# Building a Minibinder Against a Fungal ACB Domain

The target is an ACB domain-containing protein from Mucoromycotina, a group of fungi. ACB domains are small helical proteins known for binding acyl-CoA. The binder is a 79-residue helical minibinder.

Target sequence: MIPPHYTDRYVDQRYNKALMIVQNLPASSSFQPTKEQKLELYALYKQVSHGSIDTQRPGIFDVVGRAKWDAWKKLEGLNDLEAKHRYVDTLLRSATEVY

Starting binder sequence: MEETEENKYLSREERILNRLAEEIIKHIKEVIKKMTPKELEVFAKYRSSPGFEEIAMYAFLNGEGALEYLLKEIRKKLQ

Modelled complex:
């Protein structure tokens, strides 16, 4: 839930910073999100970038693809600002386990 | 001496986010320092392309370093 005093611009700025961190995270980083957190960050990124999912669920033999699709499907209808806010929250939950 | 006004009003979460961002920028700079001018030219062009974000997310999901991976692929191409 977005704090009521956050402007849209501030939500965007936090998201862009978080996205830069995730996209450039070295494999050697002491900060490593869990598999579930990585999948959630992927899904939130897709929701922001492409909107709600509009593809068919992958076939049963594509286990990874189905997991990615299901994660994105859970976010169906979520607006962009809320998705951006949750992205930052998910990243910070992972980071506070280390920092 | 006082903390800066920005530091004084930052939440713990904002301080963590800023520290992570600084560490990533430092990492990016270190990776760039290892490149030849030709490698950097290709790297910059690829980073600005629509495809970079998908490749970075793929690397992230697999626990890989997107920048290191990208540099390896550029070096293969320039052989």
């Amino acid at each position: 839930m977005i704090p009521p005093h956050y402007t849209d611009r501030y939500v965007d700025q936090r998201y862009n910073k978080a996205l830069m961190i995730v996209q450039n995270l070295p494999a050697s980083s002491s900060f490593q999100p869990t598999k579930e957190q990585k999948l959630e960050l992927y899904a939130l990124y897709k929701q922001v970038s492409h909107g709600s999912i509009d593809t068919q669920r992958p076939g049963i033999f594509d286990v990874v693809g189905r997991a990615k699709w299901d994660a994105w499907k859970k976010l169906e209808g979520l607006n962009d600002l809320e998705a951006k806010h949750r992205y930052v929250d998910t990243l910070l939950r992972s980071a506070t386990e280390v920092y | 001496m006082e903390e800066t006004e920005e530091n004084k009003y930052l939440s713990r979460e904002e301080r963590i986010l800023n520290r992570l961002a600084e560490e990533i920028i430092k990492h990016i700079k270190e990776v760039i320092k290892k490149m030849t001018p030709k490698e950097l030219e290709v790297f910059a062009k690829y980073r600005s392309s629509p495809g970079f974000e998908e490749i970075a997310m793929y690397a992230f999901l697999n626990g890989e370093g997107a920048l290191e991976y990208l540099l390896k692929e550029i070096r293969k191409k320039l052989q």

Structures and binding effects alike were computed, never measured, and either could be wrong.

The site on the target is a largely greasy surface with a basic rim. Helical residues M20, I21, V22, L41, Y42 and L92 supply much of the grease, joined by L25, F31 and P33 from loops. R14, K17, K38, K46 and K68 supply positive charge. In the starting design, binder helix 1 ran along target residues I21, L92 and Y99, while binder helix 3 covered V22, K38, Y42 and Y45. Binder helix 4 added a contact with N24.

## 1. L17Y and R19I

Both replacements were in binder helix 1. L17 lay against target K17, A18 and L92, and R19 against target Y99. This candidate was predicted to be harmful, and the starting design remained the best design so far. Y17 kept K17 and L92 but exchanged A18 for I21, while I19 still touched Y99. Nearby, binder E14 lost its H-bond to Y10 and its salt bridge with R14. The bulkier, more polar tyrosine may have suited this greasy spot less well than leucine, though the two changes were not separated.

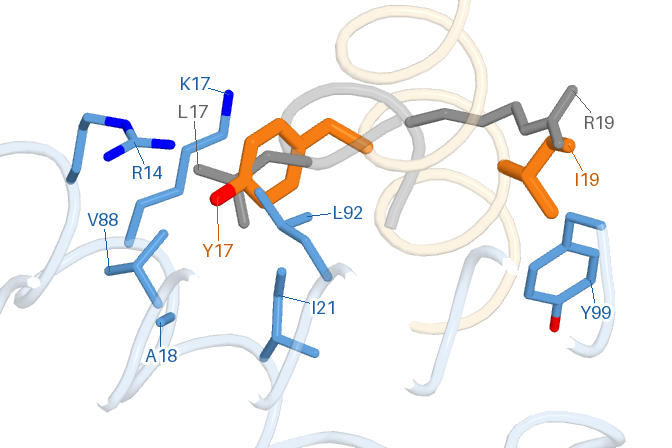
Close-up of L17Y and R19I near target residues K17, I21, L92 and Y99, with the old side chains in gray, the new ones in orange and the target's residues in blue. Dashes in these pictures mark polar contacts in a single prediction; a bond that most other predictions lack is treated as absent in the text.

## 2. E22R, E53G and Y58D

E22, in helix 1, and Y58, in helix 3, had no lasting contact with the target. E53, at the start of helix 3, touched target Q23 and Y45 and H-bonded to Y45. By the model, the candidate with all three replacements was more likely to bind than the starting design, so it became the best design so far. R22 still made no contact. G53 formed an H-bond to Q23 through its own backbone, and D58 formed a salt bridge with K68. Placing a negative charge near that lysine probably helped, but the trial cannot divide the credit.

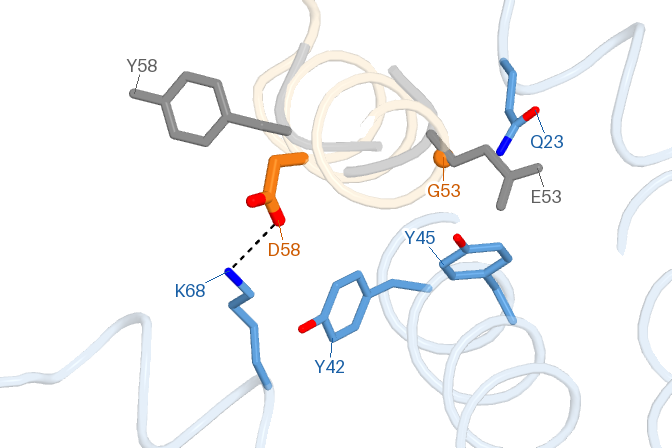
Close-up of E53G and Y58D beside target residues Q23, Y42, Y45 and K68.

## 3. S11P, K45Y and E54D

S11, in a loop, and K45, in helix 2, were both away from the target. E54, in helix 3, made a salt bridge with target K46 and a backbone H-bond to Y45. Together the replacements were predicted to be harmless, with no real gain, and the best design so far was kept. D54 held the salt bridge and the backbone bond and added side-chain H-bonds to Y45 and H50. Aspartate keeps glutamate's negative charge, which probably explains why so little changed.

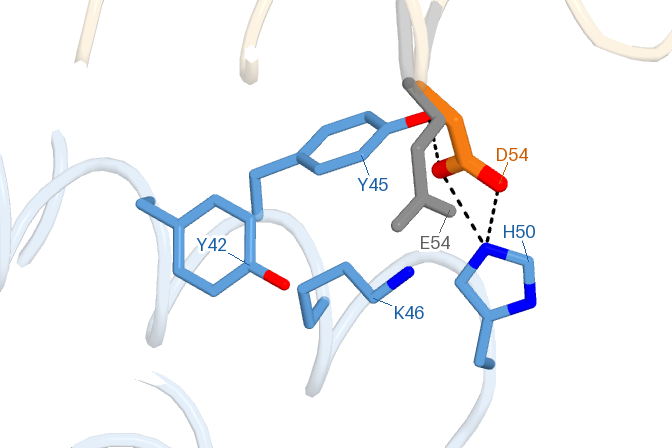
Close-up of E54D beside target residues Y45, K46 and H50.

## 4. G53D and E54A

These neighbors open helix 3. G53 H-bonded to target Q23 through its backbone, and E54 held K46 and Y45 as before. Predicted affinity was lower than for the best design so far, which stayed in place. D53 H-bonded to Q23 and pressed against Y45, whereas A54 kept only a marginal contact with Y45. Binder R47 also lost its H-bond to N24. One possible reason is that a side chain at position 53 crowds this spot, but the loss of E54's contacts came at the same time.

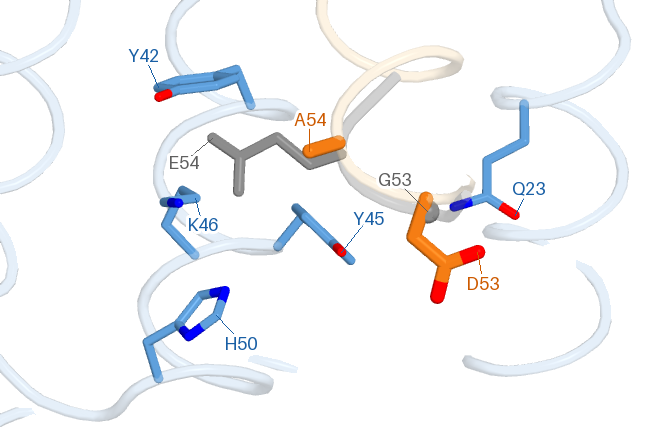
Close-up of G53D and E54A beside target residues Q23, Y45, K46 and H50.

## 5. E54D and E68D

E54 was again the residue facing target K46 and Y45. E68, in helix 4, made only a marginal contact with target P26. The model saw almost no difference from the best design so far, which was not replaced. D54 kept its salt bridge with K46 and H-bonded to Y45 and H50, while D68 touched nothing. Binder F60 lost its backbone H-bond to K38, apparently at little cost. Both replacements preserved charge, a likely reason for the small effect.

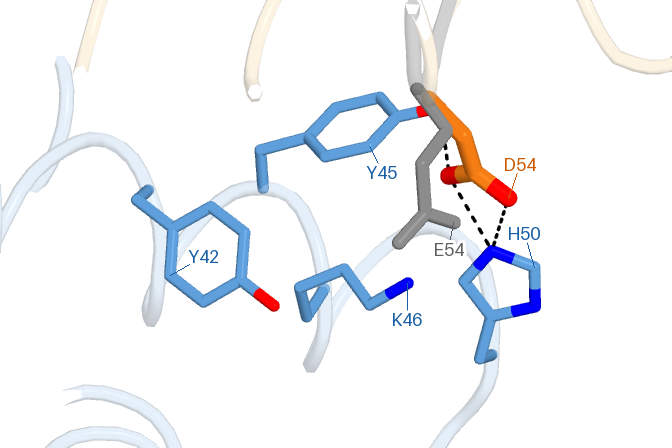
Close-up of E54D beside target residues Y42, Y45, K46 and H50.

## 6. E13D, I24V and E54D

In helix 1, E13 touched target L92 and sat near the like-charged D89, while I24 nestled among M20, I21, N24 and L25. E54 faced K46 and Y45. This combination, too, was predicted to be harmless, and the best design so far carried on unchanged. V24 kept all four of its neighbors. D13 still touched L92 and gained a salt bridge with R14, though binder E14 lost its own. Each new side chain resembled the old in charge or greasiness, which probably limited the effect.

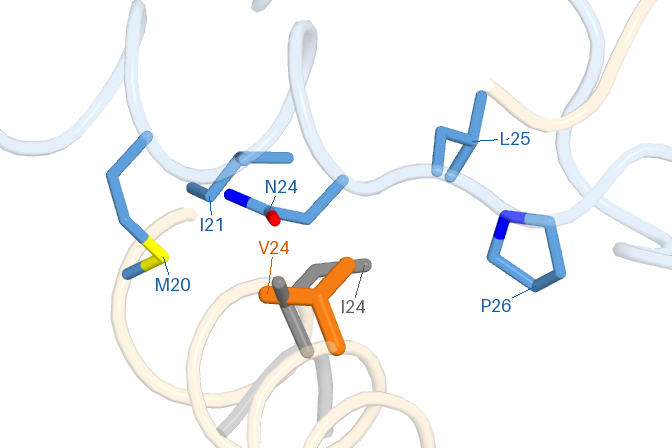
Close-up of I24V beside target residues M20, I21, N24 and L25.

## 7. A21Y, I24Y and M57Q

A21 and I24 are in helix 1, where A21 touched target K17 and I21, and I24 touched M20, I21, N24 and L25. M57, in helix 3, was surrounded by V22, Q23, L41, Y42 and Y45. Predicted affinity was far lower, and the best design so far stood. Y21 added M20 to its contacts, but Y24 lost I21 and L25. Q57 kept Y45 and H-bonded to Y87, yet gave up its other neighbors. Replacing greasy methionine with a polar side chain may have contributed, but the two bulky tyrosines could equally be to blame.

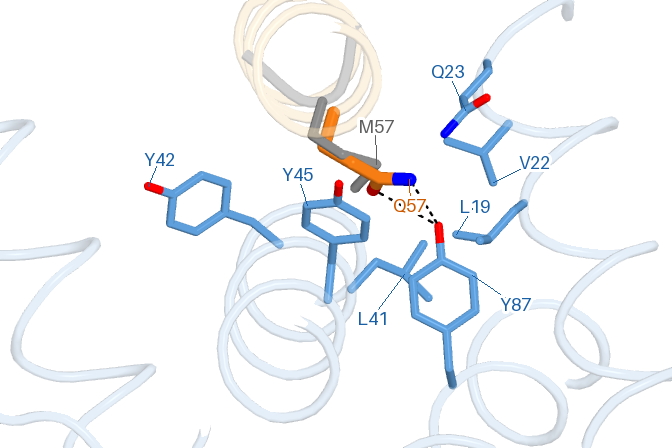
Close-up of M57Q beside target residues V22, Q23, L41, Y42, Y45 and Y87.

## 8. E13S, L17G and L67R

E13 touched target L92. L17 lay against K17, A18, I21 and L92, and L67, in helix 4, rested on N24. The candidate was less likely to bind than the best design so far, by the model, and was not carried forward. R67 H-bonded to N24, but S13 and G17 were left with only faint contacts. Glycine has no side chain with which to fill leucine's greasy place, a plausible reason for the loss, although all three positions had changed.

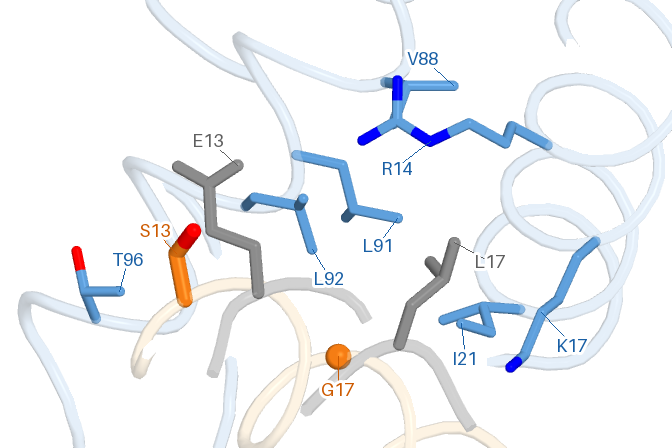
Close-up of E13S and L17G beside target residues K17, I21, L92 and T96.

## 9. I16Y, A56E and L61F

I16, in helix 1, touched target L92. In helix 3, A56 touched Q23, and L61 lay across K38, L39, Y42 and K68. The three replacements were jointly predicted to be harmful, leaving the best design so far in place. Y16 moved from L92 to A95. E56 stayed near Q23, while F61 traded Y42 for V64. The larger aromatic rings may have fitted less well than the compact aliphatic side chains, but no single replacement can be blamed.

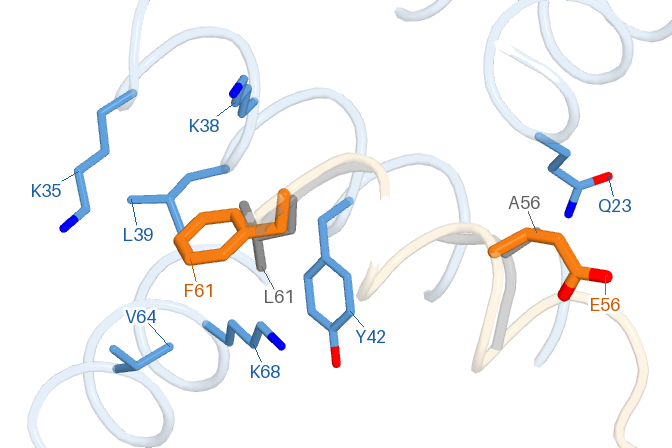
Close-up of A56E and L61F beside target residues Q23, K38, L39, V64 and K68.

## 10. E13D and H27F

Both positions are in helix 1: E13 touched target L92, and H27 touched P26. Predicted affinity was essentially unchanged, so the best design so far was retained. D13 still reached L92, and F27 still covered P26. An aromatic ring was present at position 27 before and after, which may be why the swap was tolerated.

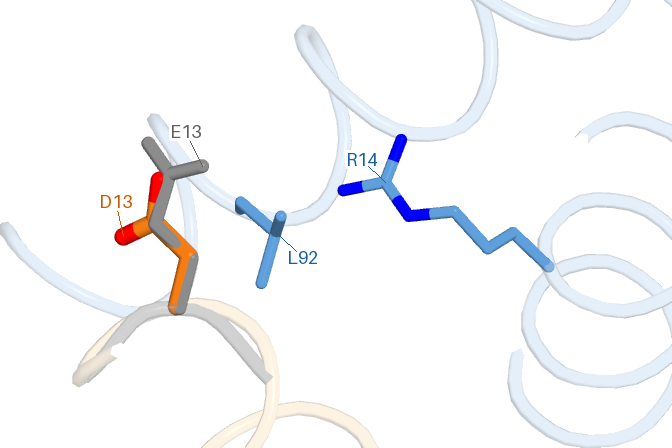
Close-up of E13D beside target residues R14 and L92.

## 11. R47T, G53M and F60D

R47, in helix 2, H-bonded to target N24, and G53 made its backbone H-bond to Q23. F60, in helix 3, was buried among V22, L25, P33, K38 and L41, with a backbone H-bond to K38. By the model, this candidate was far less likely to bind, and the best design so far remained. T47 lost contact altogether, while M53 reached L19, Q23 and Y45. D60 formed a salt bridge with K38 but abandoned its greasy neighbors. A charge in a greasy pocket is the likeliest problem, though the other two changes may have added to it.

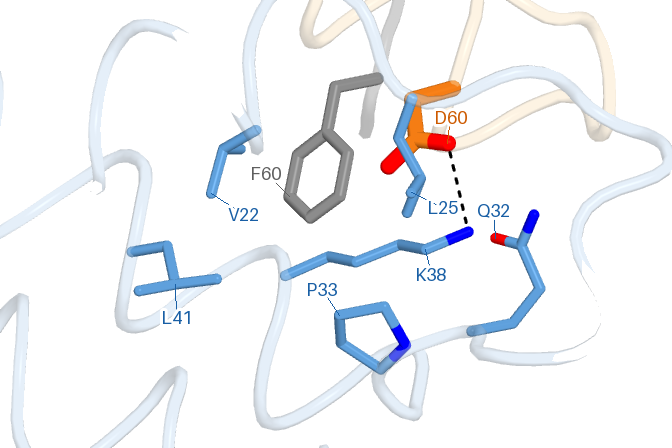
Close-up of F60D beside target residues V22, L25, P33, K38 and L41.

## 12. F52W and E54R

F52, at the start of helix 3, only grazed target Q23. E54 held its salt bridge with K46 and its backbone H-bond to Y45. Despite the reversal of charge at position 54, the pair was predicted to be harmless, neither improving on nor displacing the best design so far. W52 still grazed Q23, and R54 kept only the backbone bond. The salt bridge with K46 may therefore matter less than it appears, unless W52 compensated for its loss.

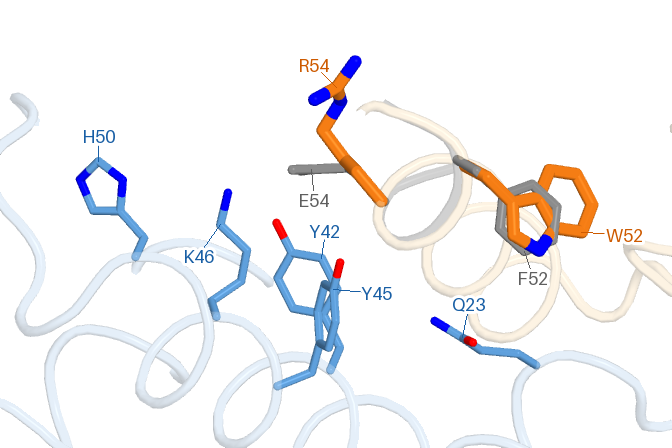
Close-up of F52W and E54R beside target residues Q23, Y45, K46 and H50.

## 13. R19K and R47K

R19 touched target Y99 from helix 1, and R47 H-bonded to N24 from helix 2. Swapping both for lysine made no appreciable difference to predicted affinity, and the best design so far was kept. K47 preserved the H-bond to N24, but K19 let go of Y99. Retaining positive charge at both positions may be why the change was tolerated.

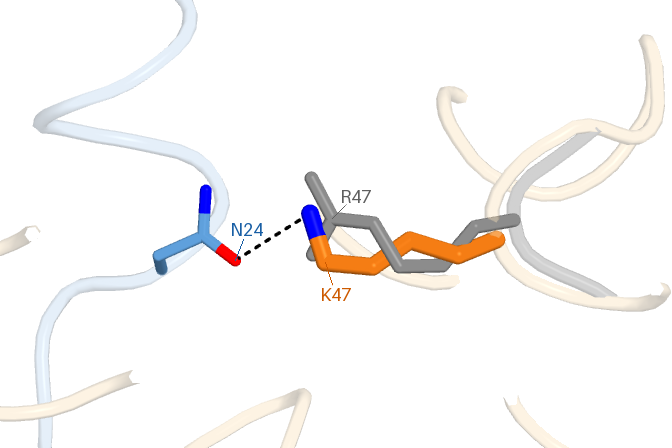
Close-up of R47K beside target residue N24.

## 14. E14V, D58R and F60M

E14 H-bonded to target Y10 and formed a salt bridge with R14. D58 paired with K68, and F60 filled its pocket around V22, L25, P33, K38 and L41. The candidate was predicted to be harmful, and the best design so far was unaffected. V14 touched nothing, and R58 barely met K68. M60 kept V22, K38 and L41 but lost L25 and P33. Setting arginine opposite a lysine brings like charges together, one likely reason among several.

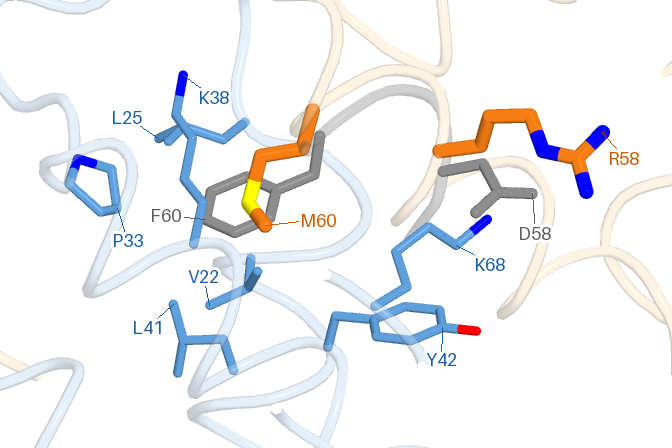
Close-up of D58R and F60M beside target residues V22, L25, P33, K38, L41 and K68.

## 15. R12N and F60Y

R12, in helix 1, used its side chain to H-bond to the backbone of target Y99. F60 occupied the same greasy pocket as before. Predicted affinity dropped sharply, so the best design so far was not replaced. N12 made no contact. Y60 kept V22, L25, P33 and K38 but lost L41 and the backbone H-bond to K38. Tyrosine's added polar group may sit poorly in that pocket, although the loss at position 12 could also have mattered.

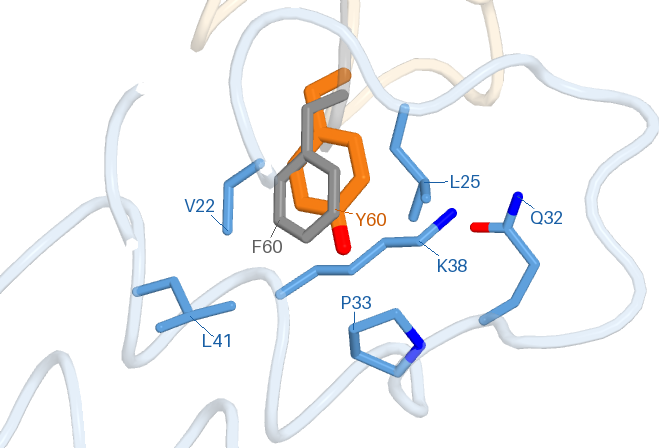
Close-up of F60Y beside target residues V22, L25, P33, K38 and L41.

## 16. E54D, L61P and L67F

E54 faced target K46 and Y45, L61 covered K38, L39, Y42 and K68, and L67 touched N24. This set was predicted to be very harmful, and the best design so far held. Yet P61 and F67 kept all the listed neighbors of the residues they replaced, and D54 kept its salt bridge. The direct contacts therefore do not explain the drop. Proline fits poorly within a helix, so damage to the binder's own shape is a reasonable suspicion.

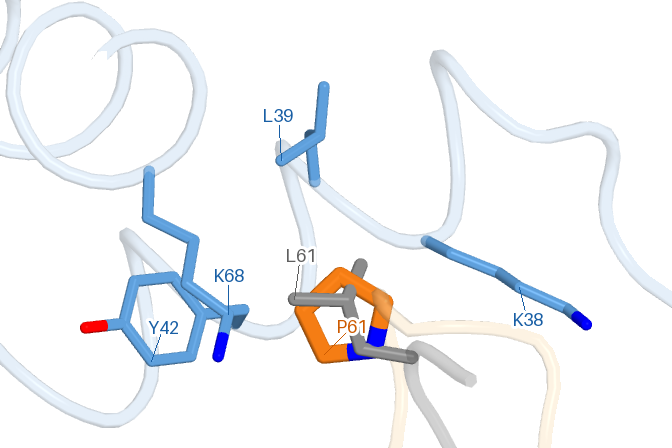
Close-up of L61P beside target residues K38, L39, Y42 and K68.

## 17. L17M and M57R

L17 touched target K17, A18, I21 and L92, and M57 sat among V22, Q23, L41, Y42 and Y45. The model rated the candidate far less likely to bind, and the best design so far was retained. M17 kept all four contacts, but R57 kept only Y42 and Y45. That points toward position 57, where a charged side chain replaced a greasy one, without proving it.

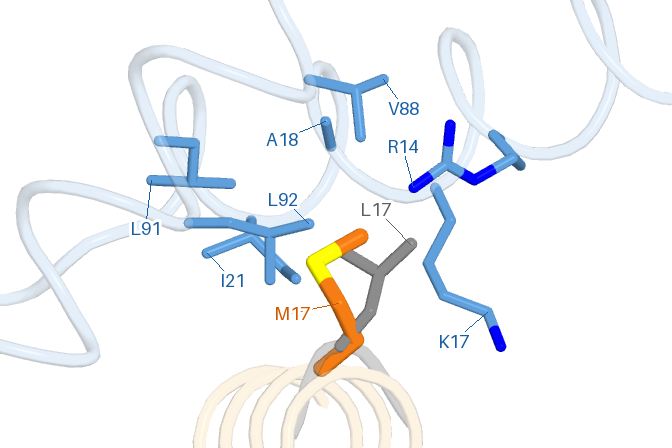
Close-up of L17M beside target residues K17, A18, I21 and L92.

## 18. H27V and A56V

H27 touched target P26, and A56 touched Q23. Together, the two valines were predicted to be harmful, and the best design so far did not change. V56 stayed against Q23, but V27 lost P26, probably because valine is smaller than histidine. Binder F60 also lost its contact with L25, so the cause remains uncertain.

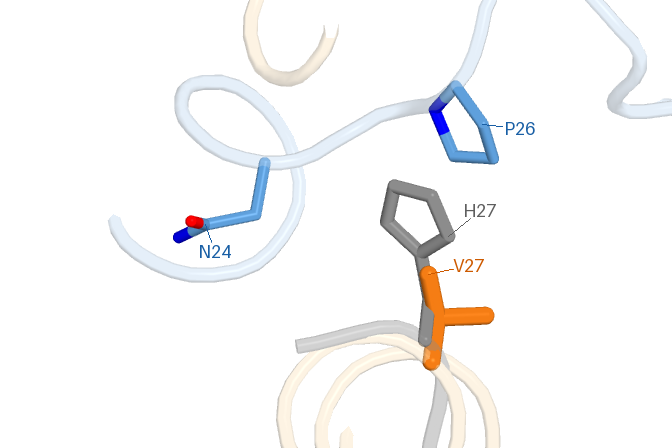
Close-up of H27V beside target residues N24 and P26.

## 19. A59L and L71A

A59, in helix 3, and L71, in helix 4, did not touch the target. The paired replacements were predicted to be helpful, and this candidate became the best design so far. Neither L59 nor A71 made a target contact, and binder I25 even lost its contact with M20. The interface does not explain the gain. Altered packing inside the binder is possible, but the contacts cannot show it.

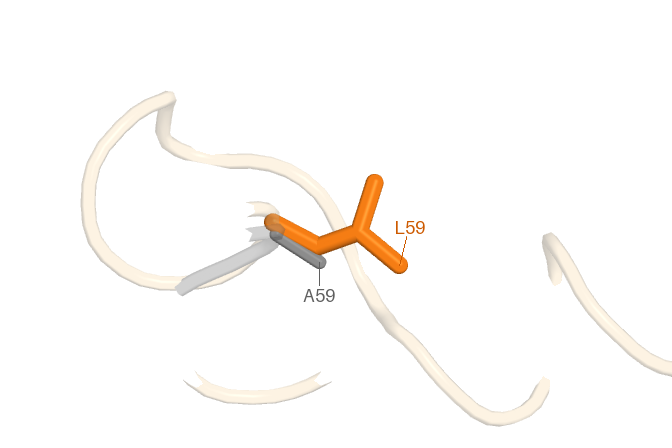
Close-up of A59L, with no target residue near enough to be drawn.

## The overall best design

The candidate from the last trial was the overall best. It differs from the start by E22R, E53G, Y58D, A59L and L71A.

Final binder sequence: MEETEENKYLSREERILNRLAREIIKHIKEVIKKMTPKELEVFAKYRSSPGFGEIAMDLFLNGEGALEYLAKEIRKKLQ

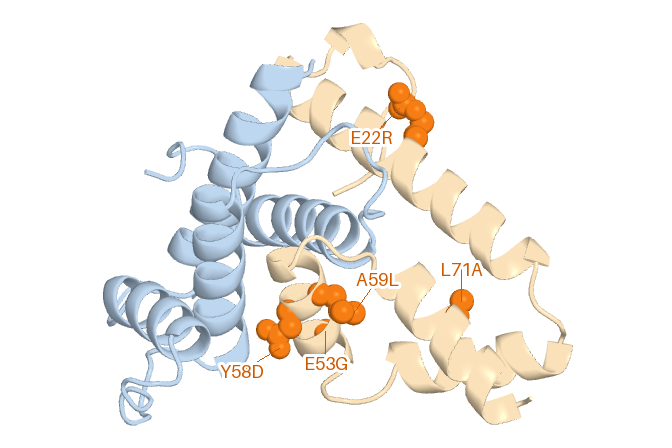
The whole final complex, with the target in pale blue, the binder in pale orange and the side chains that differ from the start as orange spheres.

## What this target wants from a binder

The predictions favor a greasy core on binder helix 3. Position 60 seems to want phenylalanine, since every candidate with aspartate, tyrosine or methionine there did worse, always alongside other changes. Position 57 favors methionine over glutamine or arginine, and position 61 favors leucine over phenylalanine or proline.

On helix 1, leucine at position 17 is the safest choice against target I21 and L92. Position 24 seems to accept valine in place of isoleucine, while tyrosine there appeared only in a very poor candidate. At position 27, a ring that covers target P26 looks preferable to valine.

Charge matters around the rim, but unevenly. Aspartate at position 58 suits target K68, and arginine there looks unwise. Lysine can stand in for arginine at positions 19 and 47. Position 54 tolerated aspartate and even arginine, so its salt bridge with target K46 should not be treated as essential. Glycine looks best at position 53, as candidates that put aspartate or methionine there fared worse.

The predictions therefore advise against polar or charged side chains in the greasy pockets, and against proline within a helix. Most replacements were tested in combination, so these preferences are leads to be tested one at a time. The gain with A59L and L71A is also a reminder that positions away from the target can matter.